# Designing a minibinder for a group II intron maturase domain

The target is a group II intron maturase-specific domain-containing protein from *Pontiella sulfatireligans*.

Target sequence: MASEGVKGRVPVKLGLLHNVVIQGLAPFSGWLNYFRVGLSKKLIQELNRWIIRRLRVFLWKQWKLPRTKVRNLKGLGISHNDALKLGNTRKGPWAVSDYMLMNFALPAQWFVKNHGLIRLR

Starting binder: DEDEEEENERMFREYMEDLRRDAVRFARDSARELRRRGISEEDVRRIIRELIPILIRFMEIIPLMFRILQ

Structure prediction before any mutation:
Amino acid sequence: MASEGVKGRVPVKLGLLHNVVIQGLAPFSGWLNYFRVGLSKKLIQELNRWIIRRLRVFLWKQWKLPRTKVRNLKGLGISHNDALKLGNTRKGPWAVSDYMLMNFALPAQWFVKNHGLIRLR
Amino acid sequence: DEDEEEENERMFREYMEDLRRDAVRFARDSARELRRRGISEEDVRRIIRELIPILIRFMEIIPLMFRILQ
């Protein structure tokens, strides 16, 4: 499975990620359906956001080296200068996962379209 | 490669420690939101008790696949 559009291919184990995302989401759907009347829209939105941030953390850690991070960020459409700054950050992966540049590079839509993520509703 | 295997094991431990910590934090924030909405403490406990293992199990699988692909 390849990534989409000009924001290109990220050379990573994405086919395997696709299967994990689909298989891992079934318990969330069961939990959500069972407790739905007690859950707020805000909580479900925060859960969806948490899931996306964890997926970003995984990719960030998988990229490991700054040069790999820079290369992948540029392949996802981030400018060279921004990719250099972000890829060489000293901030931790959780903080990075919430950055505007990461929202652009790895939006929820990217996971939905390319890897089978189902947003909780 | 033995060095690469050791590094992957370290990364997995760190990922799981962070995941557990973050899952508990998310669950605490969720509980606070549920109580703010007036959900009974009994129901909050039931909701959160089932949520935490789901959060951990879902995100635990990803790094295991990372180790398989080494």

All structures and outcomes here are computed by a model and remain unconfirmed by experiment.

## Candidate 1

What happens when binder Arg37, in helix 1, becomes Glu and binder Phe66, in helix 2, becomes Tyr? Arg37 touches target Ser40 and hydrogen-bonds to the Gly38 backbone; Phe66 rests on target Phe58 and Gln62.

Result: The candidate ranks higher and becomes the parent for further mutations. Glu37 hydrogen-bonds to target Ser40, Tyr66 keeps Gln62, and binder Asp18 gains a salt bridge to target Lys61. These polar pairings may explain the gain.

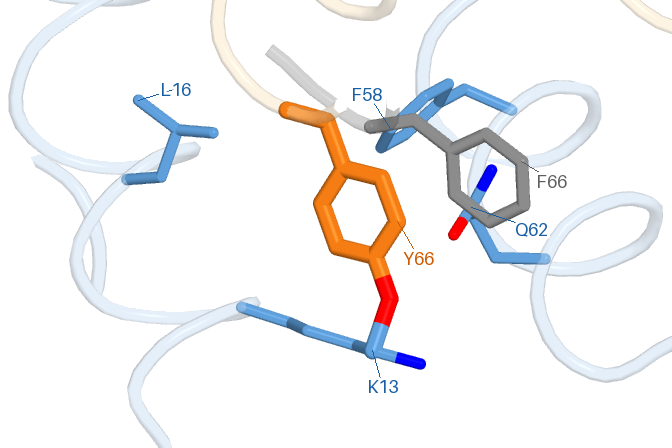
Phe66 (old side chain, gray) to Tyr (new, orange), with target Lys13, Leu16, Phe58 and Gln62 in blue. These views use one predicted model apiece and draw its polar contacts as dashes; the description keeps to bonds found in a majority of the models.

## Candidate 2

How do Arg46 to Leu, Glu50 to Pro and Ile54 to Val affect helix 2? Arg46 and Glu50 touch target Phe35, while Ile54 covers target Pro27, Phe28 and Trp31.

Result: It ranks lower. Leu46 only grazes Phe35, Pro50 moves to Trp31, and Val54 keeps just Phe28. Thinner aromatic coverage or proline's strain on the helix may be responsible.

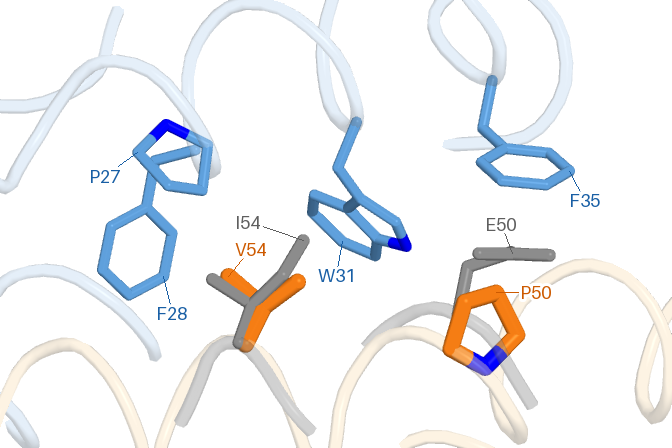
Ile54 to Val and Glu50 to Pro, beside target Pro27, Phe28, Trp31 and Phe35.

## Candidate 3

What about Phe26 to Met with Leu34 to Gln? In helix 1, Phe26 lies against target Glu46, Leu47 and Trp50, and Leu34 against target Leu43.

Result: This is a far poorer predicted binder, with no reliable placement. Losing an aromatic ring and a greasy side chain probably weakens hydrophobic packing.

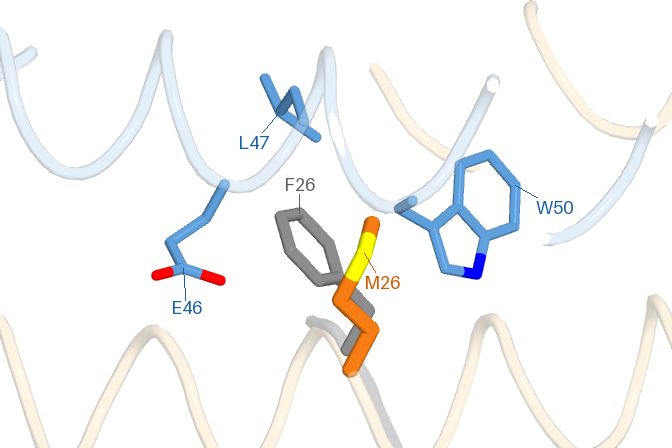
Phe26 to Met, near target Glu46, Leu47 and Trp50.

## Candidate 4

Suppose Phe26 changes to Tyr, Arg36 to Tyr and Ile47 to Val? Besides Phe26's patch, this involves Arg36, near the like-charged target Lys42, and Ile47, on target Trp31, Phe35 and Leu39.

Result: The candidate underperforms badly in silico, and its docking is uncertain. A buried hydroxyl at 26 or a shorter residue at 47 could outweigh any relief of repulsion.

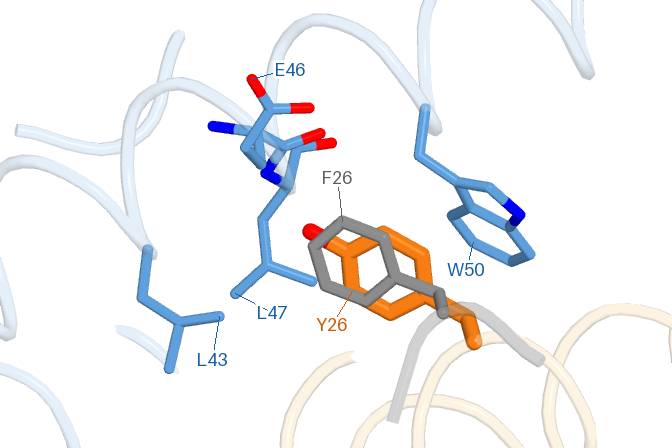
Phe26 to Tyr, near target Leu43, Glu46, Leu47 and Trp50.

## Candidate 5

How does helix 1 respond to Asp22 to Thr and Glu37 to Pro? Asp22 forms a salt bridge with target Arg54, and Glu37 hydrogen-bonds to target Ser40.

Result: The pair is predicted to be strongly deleterious, leaving the binder's position unresolved. Threonine cannot balance arginine's charge, and proline may distort the helix end.

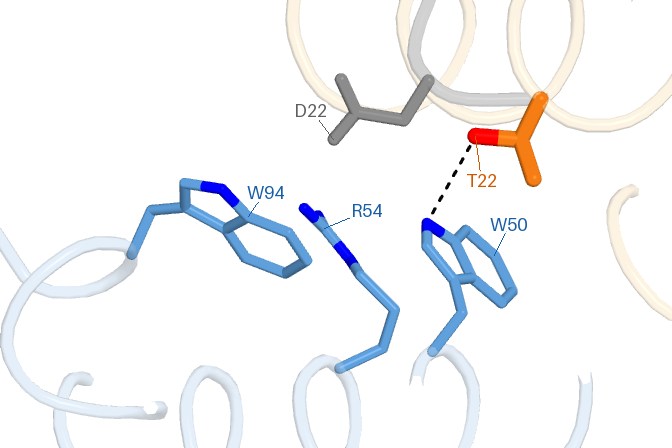
Asp22 to Thr, beside target Trp50, Arg54 and Trp94.

## Candidate 6

What if the mutations are Asp22 to Leu and Leu69 to Trp? Asp22 pairs with target Arg54; Leu69, at the tip of helix 2, touches target Leu16.

Result: It ranks far lower, without a dependable pose. The lost salt bridge is again a suspect, though tryptophan's bulk could also matter.

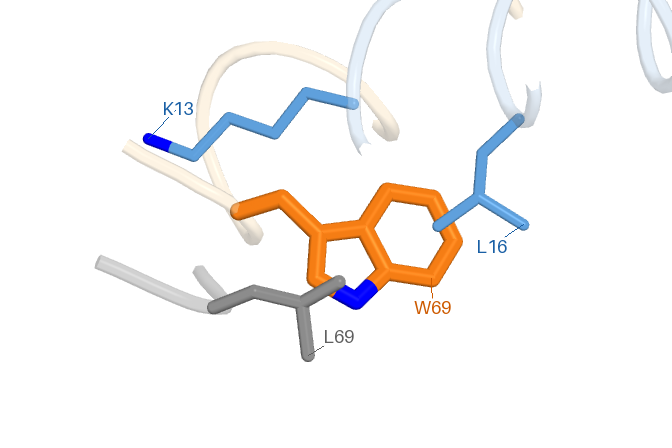
Leu69 to Trp, beside target Lys13 and Leu16.

## Candidate 7

What follows from Phe26 to Ile, Leu51 to Trp and Ile62 to Val? Phe26 sits by target Trp50, Leu51 on target Trp31, and Ile62 on target Leu55 and Phe58.

Result: Predicted binding is much poorer, and no trustworthy complex emerges. All stay hydrophobic, so shape probably matters too.

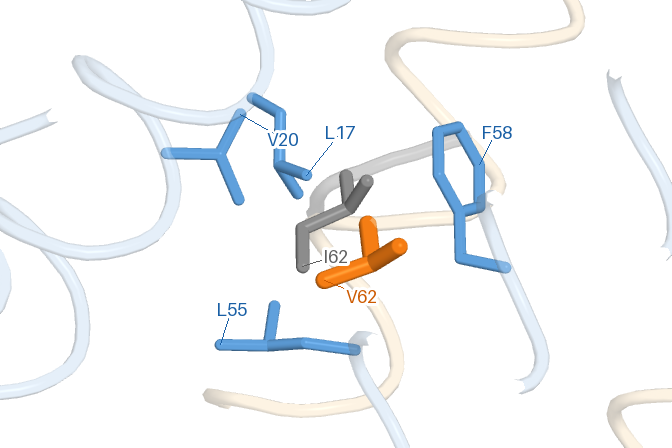
Ile62 to Val, among target Leu17, Val20, Leu55 and Phe58.

## Candidate 8

How do Tyr15 to Lys, Ala23 to Val and Glu50 to Asp fare? The old residues touch target Phe58, Trp50 and Phe35, respectively.

Result: The candidate ranks far lower and cannot be placed with confidence. Lys15 may be repelled by target Arg54 and Lys61, or Val23 may crowd Trp50.

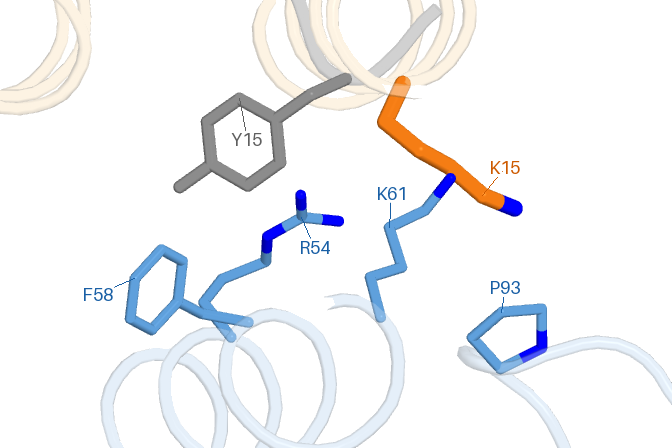
Tyr15 to Lys, overlaid on the parent's pose, near target Arg54, Phe58 and Lys61.

## Candidate 9

What do Leu19 to Met and Leu51 to Val do? Leu19 nestles against target Trp50 and Arg54, and Leu51 against target Trp31.

Result: They are predicted to be highly deleterious, and the binding arrangement is unclear. Leucine's shape may matter at either site, though no contacts are available to confirm this.

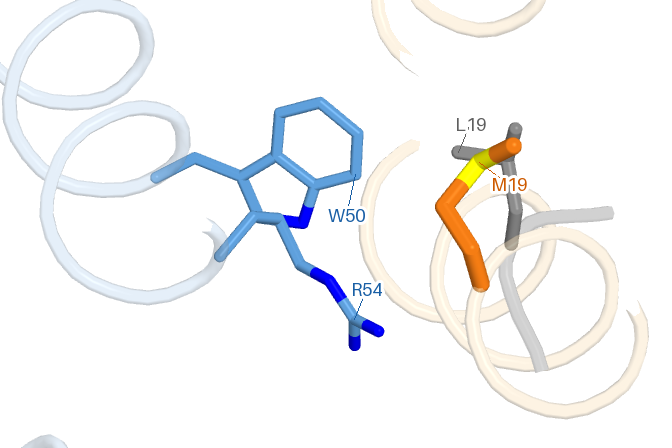
Leu19 to Met, beside target Trp50 and Arg54.

## Candidate 10

What comes of Glu50 to Met, Leu64 to Glu and Leu69 to Met in helix 2? Glu50 touches target Phe35, Leu64 has no consistent partner, and Leu69 meets target Leu16.

Result: This far better predicted binder becomes the parent, with all three mutations retained. In a shifted pose, Met50 spans target Trp31 and Phe35, Glu64 brushes Val20, and Met69 reaches Phe58, Leu59 and Gln62.

Binder Phe12 gains target Phe58, and binder Tyr15 gains target Val57 and a hydrogen bond to the Arg54 backbone. Candidate 1's new polar links and binder Leu34's contact disappear. Flexible methionines plausibly suit these hydrophobic patches, but no single mutation can be credited.

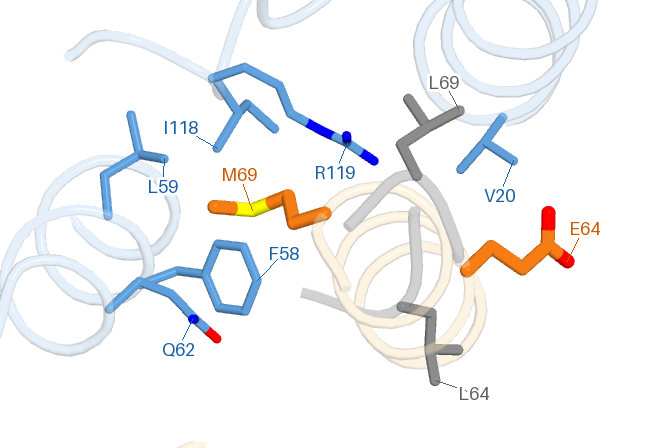
Leu69 to Met and Leu64 to Glu, with the old binder overlaid on the new pose, near target Val20, Phe58, Leu59 and Gln62.

## Candidate 11

What about Asn8 to Asp, Ser30 to Val and Met69 to Leu? Asn8 hydrogen-bonds to target Lys64, Ser30 skims target Leu43, and Met69 covers target Phe58, Leu59 and Gln62.

Result: It underperforms severely in silico, with no settled pose. Branched valine might fit poorly at 30, but the cause is unresolved.

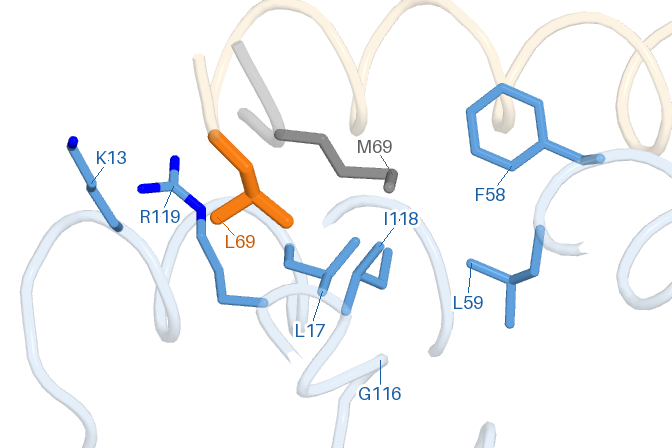
Met69 to Leu, overlaid on the parent's pose, near target Lys13, Leu17, Phe58 and Leu59.

## Candidate 12

How do Arg25 to Glu and Tyr66 to Phe compare with the parent? Arg25 has no regular target partner, while Tyr66 leans on target Phe58 and Gln62.

Result: The candidate ranks far lower. Glu25 remains free and Phe66 keeps both partners, so local contacts explain little. The pose shifts, however, separating binder Phe12 from target Phe58 and binder Asp18 from target Arg54.

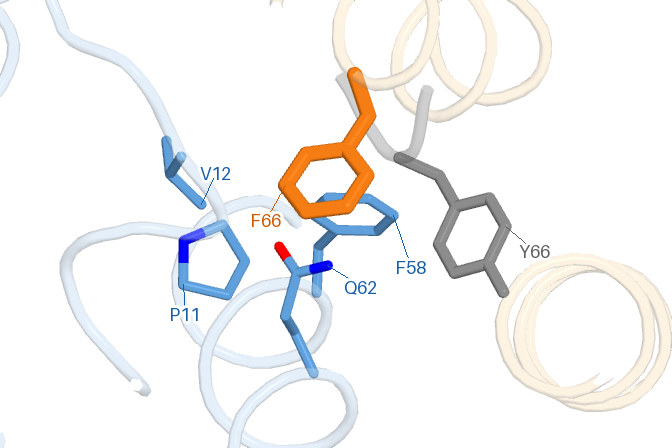
Tyr66 to Phe, near target Pro11, Val12, Phe58 and Gln62.

## Candidate 13

What happens with Pro53 to Ser, Ile61 to Leu and Met69 to Leu? Pro53 has no lasting contact, Ile61 touches target Val20 and Gly24, and Met69 lies on the target's Phe58 patch.

Result: The set is predicted to be neutral, and the parent stays. Ser53 remains free, Leu61 grazes Val20, and Leu69 keeps only Phe58. Leu69 is tolerated here, suggesting that Candidate 11 suffers from its other mutations.

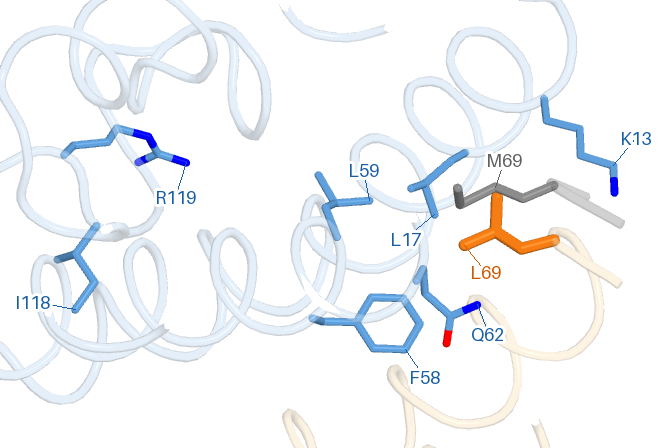
Met69 to Leu, near target Phe58, Leu59 and Gln62.

## Candidate 14

Suppose Phe26 changes to Trp, Arg57 to Thr and Tyr66 to Leu? Phe26 contacts target Leu43, Glu46, Leu47 and Trp50; Arg57 touches target Gly24; and Tyr66 meets target Phe58 and Gln62.

Result: This is a much poorer predicted binder, with uncertain placement. Every Phe26 replacement has fared badly, hinting at an exacting fit, although other mutations always accompany it.

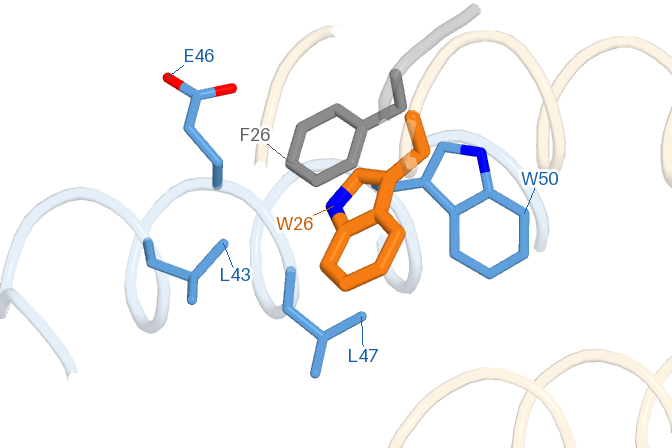
Phe26 to Trp, near target Leu43, Glu46, Leu47 and Trp50.

## Candidate 15

What do Leu19 to Ile, Ile47 to Ser and Met69 to Ala bring? Leu19 touches target Trp50 and Arg54, Ile47 target Leu39, and Met69 the target's Phe58 patch.

Result: The candidate ranks far lower. The pose moves, and Ile19 and Ala69 lose steady contact, while Ser47 finds target Phe35 and a backbone hydrogen bond with Trp31. Lost hydrophobic packing probably dominates.

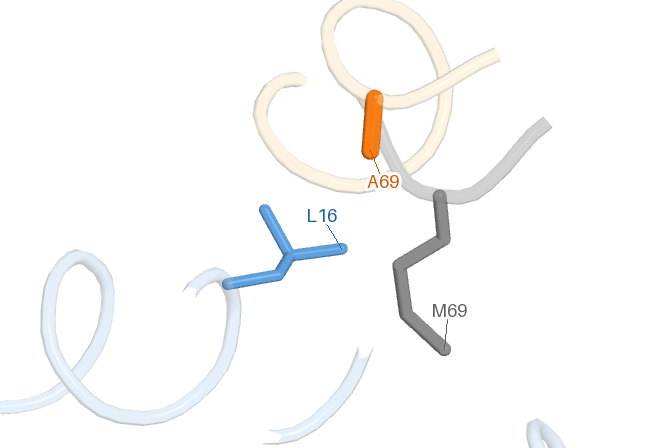
Met69 to Ala, with the old binder overlaid on the new pose, near target Leu16.

## Candidate 16

How about Asn8 to Arg, Met50 to Glu and Met65 to Ala? Asn8 bonds to target Lys64, Met50 covers target Trp31 and Phe35, and Met65 reaches target Leu17, Leu55 and Phe58.

Result: The mutations are predicted to be strongly deleterious. In an altered pose, Arg8 loses contact, Glu50 keeps only Phe35, and Ala65 touches Val20 instead. Alanine probably underfills its site, and Lys64 may repel arginine.

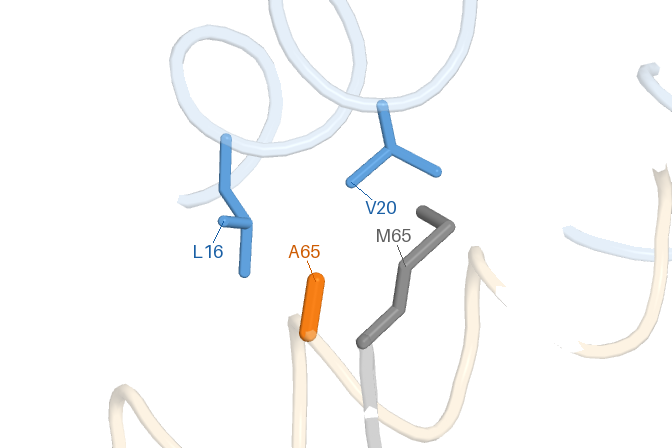
Met65 to Ala, with the old binder overlaid on the new pose, near target Leu16 and Val20.

## Candidate 17

What follows from Ser30 to Phe and Arg57 to His? Ser30 lightly touches target Leu43, and Arg57 lies over target Gly24.

Result: It greatly underperforms in silico. Phe30 gains target Trp31, Leu39 and Leu43, while His57 skims Gln23 and Pro27. The bulky ring may drive the accompanying pose shift, which breaks the hydrogen bond and salt bridge that binder Tyr15 and Asp18 make with target Arg54.

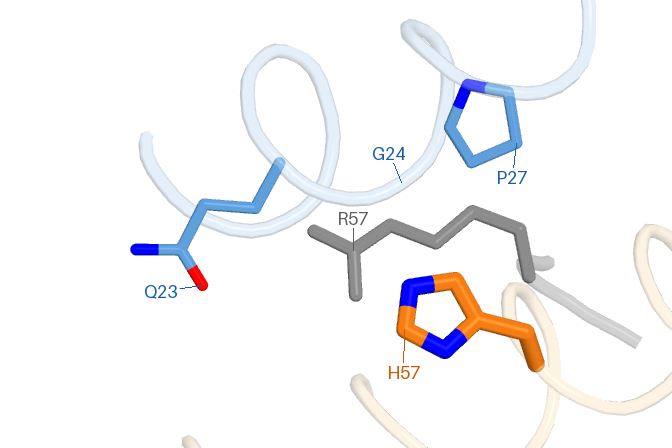
Arg57 to His, near target Gln23, Gly24 and Pro27.

## Candidate 18

What happens with Met50 to Ala and Tyr66 to Trp? Met50 rests on target Trp31 and Phe35, and Tyr66 on target Phe58 and Gln62.

Result: The candidate ranks about level with the parent, which stays. Ala50 keeps Trp31, and Trp66 keeps both partners. Methionine's length may be dispensable at 50, unless tryptophan compensates.

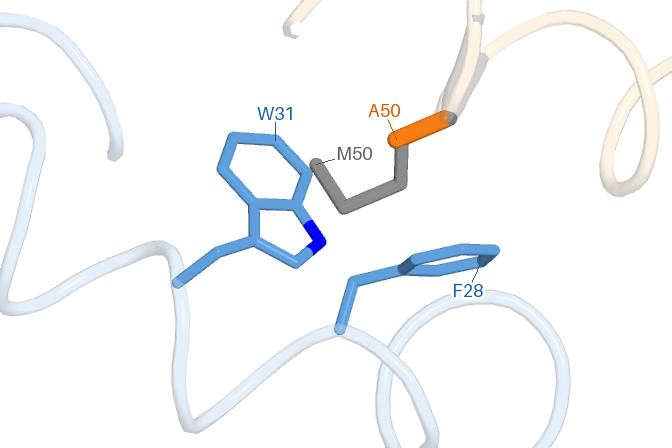
Met50 to Ala, with the old binder overlaid on the new pose, near target Phe28 and Trp31.

## What the target wants

Candidate 10 is the best overall, a far better predicted binder than the start, with a confidently modelled interface. It carries Glu37, Met50, Glu64, Tyr66 and Met69.

Final binder: DEDEEEENERMFREYMEDLRRDAVRFARDSARELRREGISEEDVRRIIRMLIPILIRFMEIIPEMYRIMQ

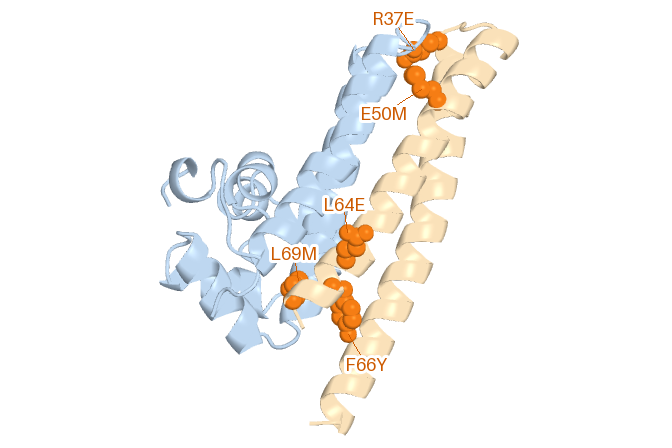
The final complex, with the target pale blue, the binder pale orange and the changed side chains as orange spheres.

Since mutations always come in groups, lessons about single positions are inferences. On binder helix 1, the predictions favor Leu19, small Ala23 and Phe26 around target Trp50. They also favor aromatic Tyr15 and acidic Asp18 and Asp22 at target Arg54, with Asn8 bonding to target Lys64.

On helix 2, they favor hydrophobic Ile47, Leu51 and Ile54 against target Leu39, Leu47 and Phe28, and binder Phe58 between target Trp50 and Leu55. Target Phe58 appears to want cover from binder Ile62, Met65, Tyr or Trp at 66, and Met or Leu at 69. Binder position 50, by target Trp31, accepts nonpolar Met or Ala.

The predictions argue against replacing binder Phe26, Leu19 or Asp22, enlarging Ser30, shrinking Met65 or Met69 to alanine, or adding prolines to the helices. Extra local contacts are not expected to help if they cost the favored pose.